Nanobody substitutions at an interface with TsaE

The target is the tRNA threonylcarbamoyladenosine biosynthesis protein TsaE from Chloroflexota, possibly a single domain of it: MNHYSVTLQGLDKTAALGAVIAEHLRPGDRVLLHGEMGAGKTTLARSIGAALQAAPPLSSPTFILLSEHSGRLPIWHLDAYRLGPGADPNASGLLDERQLLGVTLIEWPEYFGITADGLLGASDLHLTITGSDEGVRSVDLRTGDAERLAAIAAQWQAQHVGATER

The starting nanobody is: QVQLQESGGGLVQAGGSLRLSCAASGSISGVLAMTWYRQAPGKQREWVATMYINGATRYASSVEGRFTLSRDNAKNTVYLQMNSLKPEDTAVYYCNLYIAPPDYWGQGTQVTVSS

Here is the predicted structure of the unmutated complex.
Amino acid sequence: MNHYSVTLQGLDKTAALGAVIAEHLRPGDRVLLHGEMGAGKTTLARSIGAALQAAPPLSSPTFILLSEHSGRLPIWHLDAYRLGPGADPNASGLLDERQLLGVTLIEWPEYFGITADGLLGASDLHLTITGSDEGVRSVDLRTGDAERLAAIAAQWQAQHVGATER
Amino acid sequence: QVQLQESGGGLVQAGGSLRLSCAASGSISGVLAMTWYRQAPGKQREWVATMYINGATRYASSVEGRFTLSRDNAKNTVYLQMNSLKPEDTAVYYCNLYIAPPDYWGQGTQVTVSS
């Protein structure tokens, strides 16, 4: 099973997780951000984008369905909520073969029929974010690439040895 | 509470230079970048330049080579050096402290470039 969970206390920890994830992203990868409205999907997306040096910086995609940024890799940022349930990104013309050159950050991937507990692709990194009133977030990481997830976990643990993770 | 104060705007002739400053006061965690945006009358706000927390910089293509970011970490201040100014650079320039939403914004400083 390709599953790893972290608990984040504070925005500095969210920024740090975004940086660790970004170091393990490769051309063709999709980062799939699951969670309820207000859970912290956009915060984590911004942290990943900043670590990739996105230019322009990531913003809310609510006014633009797909935004393109330069960075360490080309970056596409998409909020599927605006497309409605059952949308097909290929039929809409939003996505094409260019995403193979970089990374695609997708908020609300369920609207494309991509669920948090569905089939795992090796190029897909599922992030399920659960927030609390105390500003603590839980992030569950799932992918079909067990070696990459182990590397992410090892790097996170090495950087946060002795830190409170609860 | 974080507050941003921009300064350094004004009137300048085409070809001239200005240096904008954005000073952040207060302590804040989770800062990802400090960013400049601008808005000309009747136009949408436009991204200009970003300095990420690690010191890397990125620029909009319309200003690259003319505008340069620098930082004084002791003062929590980012500077935008604007050289070879053109009339199309005329806008209100806004500083943005890029963190988890909501961001922090300055009040803006007017830059006017006469032909």

Residues are numbered sequentially along each chain, not by an antibody scheme. The site on the target combines helical residues, including L11, D12, T43, R46, S47 and A50, with a loop running from Q53 to L58. The nanobody meets it with all three complementarity-determining regions (CDRs) and framework W47. Every structure and binding change described here is a computational prediction, not an experimental observation. Each mutant is made from, and compared with, the best design so far, called the incumbent.

1. L32W enlarges a CDR1 leucine that rests against target R46, S47 and A50. The mutant is predicted to bind far worse, and no reliable pose emerges. The indole ring is probably too bulky for a spot so close to the helix.

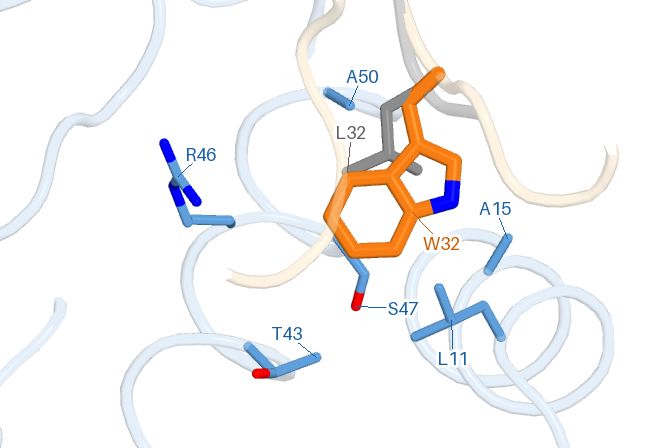
L32W near target R46, S47 and A50, with the old side chain gray, the new one orange and target residues blue. The close-ups each come from a single predicted structure, whose polar contacts are dashed; the discussion ignores those that don't recur across predictions.

2. T50M replaces a CDR2 threonine that packs against target P57. Predicted binding is reduced, and the placement of the nanobody becomes uncertain. A short, branched side chain may fit beside the proline more easily than a long, flexible one.

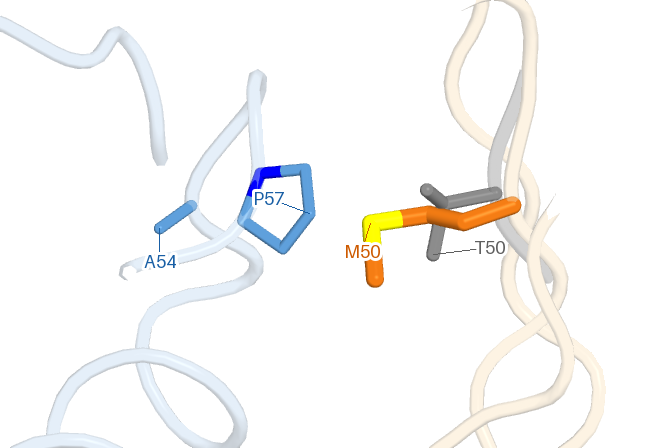
T50M with target A54 and P57.

3. Y52K changes a CDR2 tyrosine that lies on target A50 and Q53 and hydrogen-bonds to the backbone of A54. The predicted effect is strongly negative, with no dependable pose. Lysine can donate hydrogen bonds, but presumably cannot reproduce a flat ring that both packs and holds a hydroxyl in place.

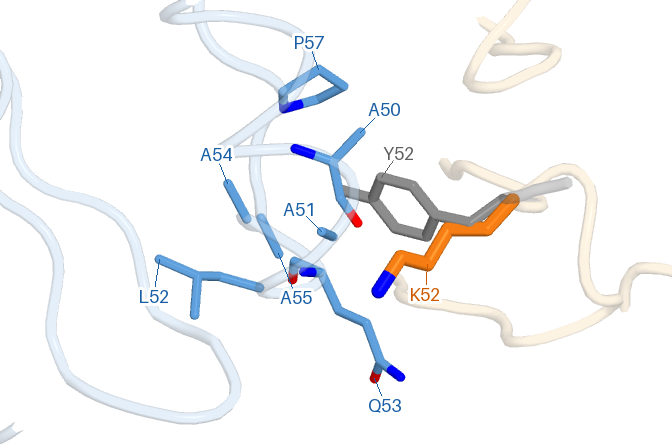
Y52K, laid onto the earlier design's pose, with target A50, Q53 and A54.

4. G30N adds a side chain to a CDR1 glycine whose backbone hydrogen-bonds to target D12. The substitution is predicted to impair binding severely, and the complex cannot be modelled with confidence. Glycine may allow a close approach or a backbone turn that asparagine does not.

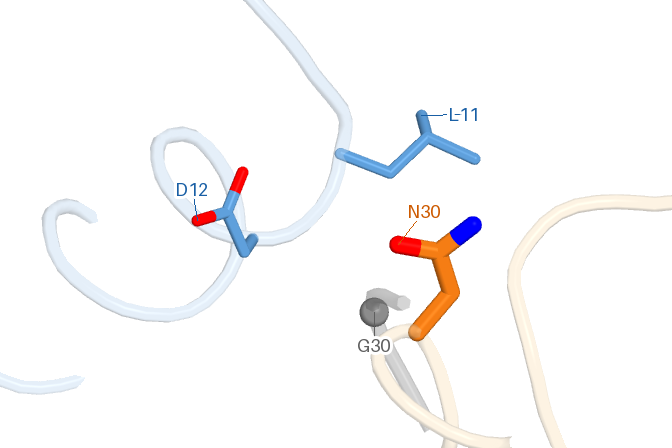
G30N with target L11 and D12.

5. L32V, Y52T and I99R alter the leucine on the target helix, the tyrosine on target A50 and Q53, and a CDR3 isoleucine whose backbone hydrogen-bonds to target R46. This mutant is far inferior by the score and has no trustworthy pose. Lost packing or a positive charge near R46 could be responsible, but the effects cannot be separated.

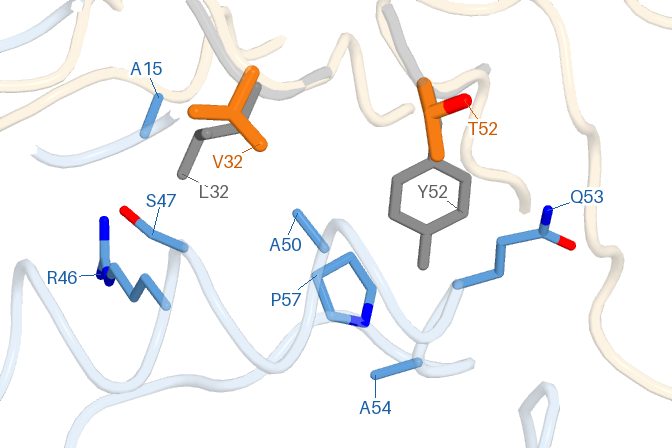
L32V and Y52T, laid onto the earlier design's pose, with target R46, S47, A50 and Q53.

6. Y98W exchanges a CDR3 tyrosine that packs against target R46 and P57 and hydrogen-bonds to the backbone of target L58. Predicted binding is greatly reduced, and the pose is unresolved. Tryptophan is also aromatic, but its wider ring and missing hydroxyl probably spoil the fit.

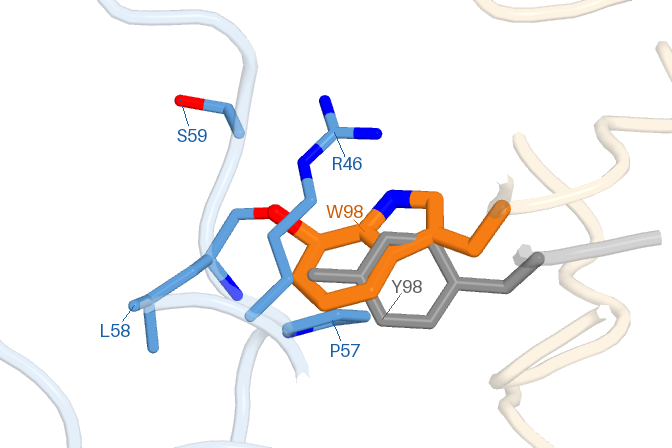
Y98W with target R46, P57 and L58.

7. G30N, T35I and P101W change the glycine bonded to target D12, a CDR1 threonine that grazes target P57, and a CDR3 proline lying on target R46. The mutant is predicted to bind much worse, without a credible pose. G30N was damaging alone, so little can be inferred about its companions.

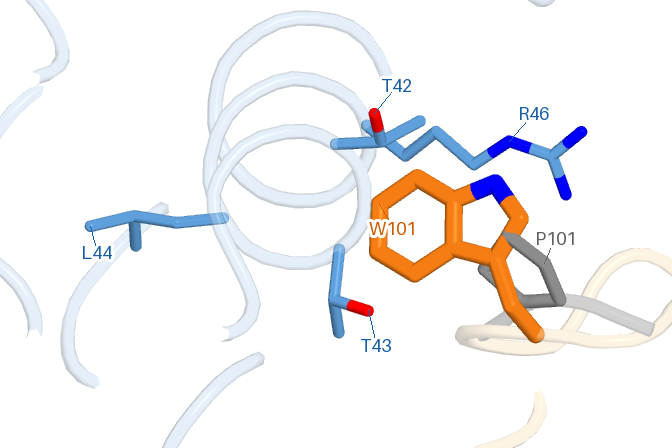
P101W, laid onto the earlier design's pose, with target T42, T43 and R46.

8. Y52L, A100P and P101R replace the CDR2 tyrosine bonded to target A54, a CDR3 alanine touching target L11 and T43, and the proline on target R46. The predicted effect is strongly negative, and no binding mode is established. Loss of the tyrosine, an altered loop shape and charge repulsion are all plausible causes.

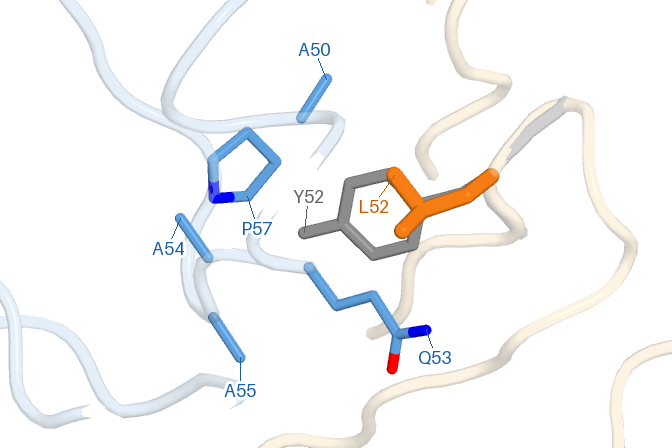
Y52L, laid onto the earlier design's pose, with target A50, Q53 and A54.

9. Y52A trims the tyrosine that contacts target A50, Q53 and A54 to a methyl group. Predicted binding is sharply reduced, with no reliable pose. Since alanine adds neither bulk nor charge, the result suggests that the tyrosine side chain itself is needed.

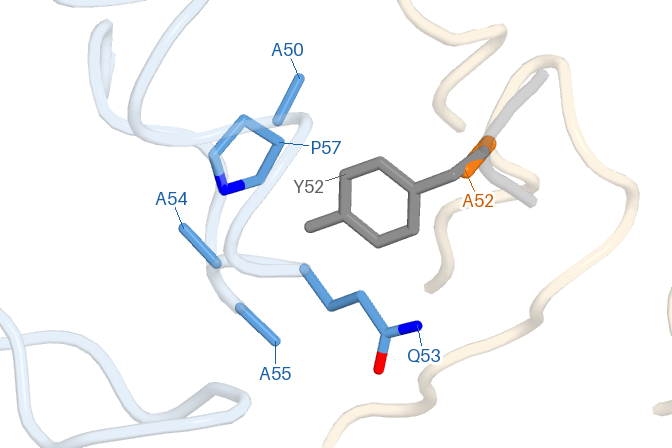
Y52A with target A50, Q53 and A54.

10. G30F, Y52H and I99L change the residues that hydrogen-bond to target D12, A54 and R46, respectively. The combination is predicted to impair binding greatly and leaves the pose in doubt. Positions 30 and 52 have each proved sensitive alone, so neither can be singled out, and I99L cannot be judged.

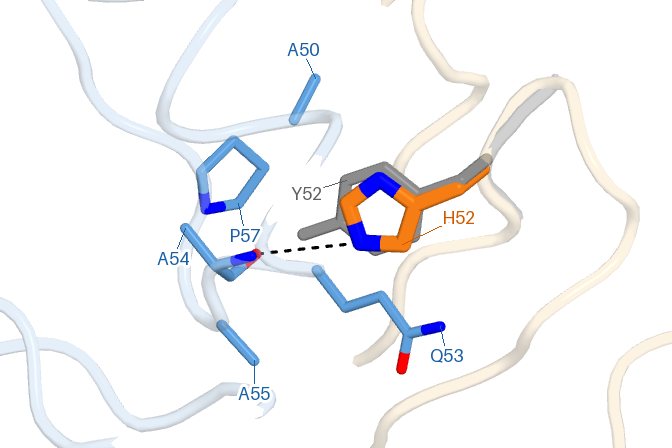
Y52H with target A50, Q53 and A54.

11. I99T puts a smaller, polar residue at a CDR3 position that meets target R46 through its backbone. The predicted effect is strongly positive, and this mutant becomes the incumbent. T99 keeps the same hydrogen bond, while nanobody R58 in CDR2 gains packing against target G71. The local contacts do not explain so large a gain. Threonine may suit the loop's conformation or exposure to solvent better than isoleucine.

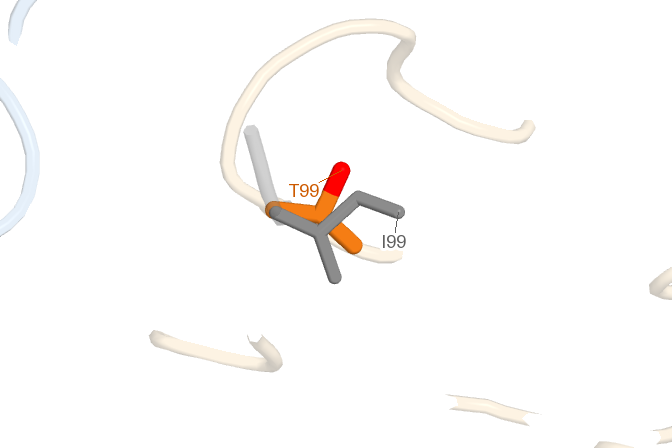
I99T, with no target residue close enough to be drawn.

12. P101A replaces the CDR3 proline, which in the incumbent packs against target T42 and R46. Predicted binding is improved, and the substitution is carried forward with I99T. A101 packs against target L11, and the backbones of both A100 and A101 now hydrogen-bond to target R46, although A100 loses its packing on target T43. Removing the proline ring probably lets the loop settle around the arginine, whose guanidinium group can donate several hydrogen bonds.

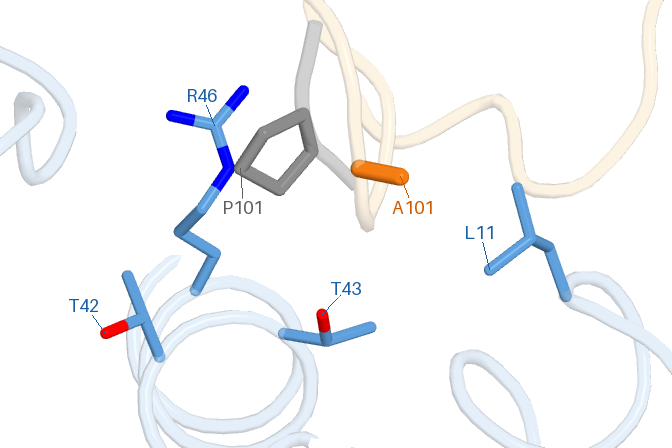
P101A with target L11, T42, T43 and R46.

13. S29H enlarges a CDR1 serine that only brushes target L11 and D12. Predicted binding is essentially unchanged, and the incumbent stands. H29 packs against D12 and hydrogen-bonds to it, but a bond at the rim of an interface may do little more than replace one made to water.

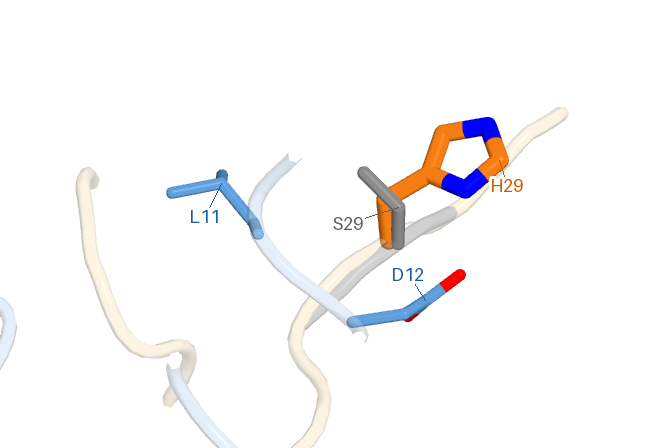
S29H with target L11 and D12.

14. I28L, S29H and P102E change a CDR1 isoleucine with no persistent target contact, the serine near target L11 and D12, and a CDR3 proline that skims target R46. The mutant is superior by the score, and all three substitutions enter the incumbent. L28 still makes no stable contact, and H29 here only grazes the target. The backbone of E102 hydrogen-bonds to R46, while that of A101 stops doing so. Added loop freedom and a negative charge near the arginine may help, but P102E is not tested alone and cannot be given the credit.

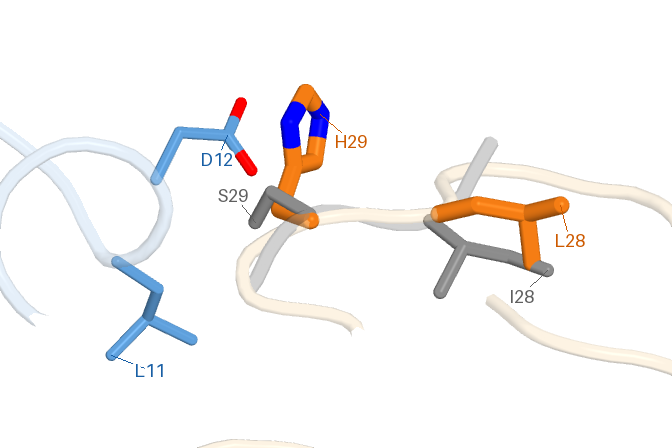
S29H and I28L with target L11 and D12.

15. A101G removes the methyl group that packs against target L11. Predicted binding is about the same, so the incumbent keeps its alanine. G101 makes only glancing contact with target L11, T43 and R46. This suggests that the earlier gain at position 101 came more from losing proline than from alanine's packing.

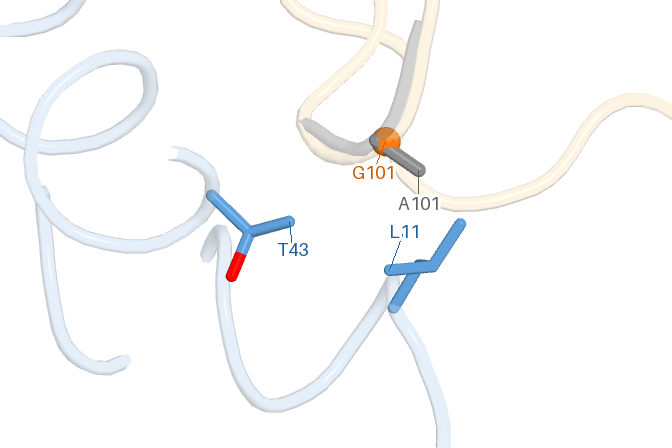
A101G with target L11 and T43.

16. R58Q, A101G and E102L are combined. Nanobody R58 packs against target Q53, A55 and G71 and hydrogen-bonds to Q53 and the G71 backbone, A101 touches target L11, and the E102 backbone bonds to target R46. The mutant is predicted to bind far worse and is not kept. Q58 packs on A55 and bonds to the Q53 backbone but no longer reaches G71, while G101 and L102 make only marginal contacts. Nanobody Y52 gains packing on target A54 but loses a hydrogen bond to the Q53 backbone. Because A101G was neutral alone, the loss probably stems from R58Q, E102L or both.

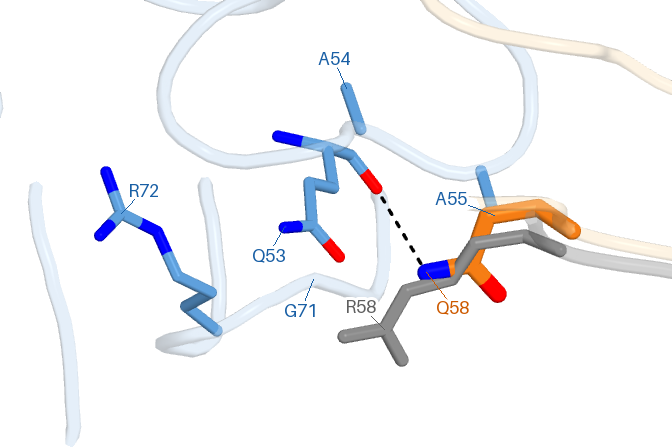
R58Q with target Q53, A55 and G71.

The best design overall is mutant 14, which carries I28L, S29H, I99T, P101A and P102E. It has a confidently modelled interface and is predicted to bind far better than the starting nanobody.

Its sequence is: QVQLQESGGGLVQAGGSLRLSCAASGSLHGVLAMTWYRQAPGKQREWVATMYINGATRYASSVEGRFTLSRDNAKNTVYLQMNSLKPEDTAVYYCNLYTAAEDYWGQGTQVTVSS

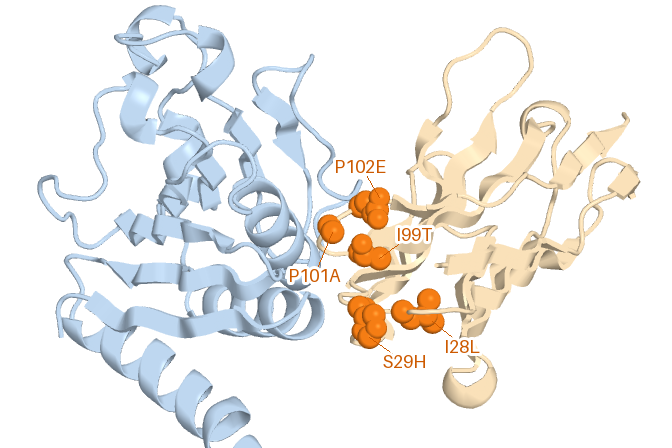
The final complex, with the target pale blue, the nanobody pale orange and side chains that differ from the start as orange spheres.

The predictions favor a binder that surrounds target R46 with polar contacts and packs closely along the neighboring helix and loop. In CDR3, the backbones of T99, A100 and E102 hydrogen-bond to that arginine, and D103 forms a salt bridge with it. Threonine is preferred to isoleucine at 99, and alanine or glycine suits 101 better than proline. Tyrosines at nanobody positions 52 and 98 combine ring packing with hydrogen bonds to the target loop's backbone, while glycine at 30 bonds to target D12 and leucine at 32 fits against the helix. Arginine at 58 and glutamate at 102 appear worth keeping, though their separate contributions are unknown. Nanobody W47, A56 and D103 make contacts but were never varied. The predictions argue against replacing either tyrosine or adding bulk at nanobody positions 30, 32 and 50, and they show little reward for an extra hydrogen bond at 29.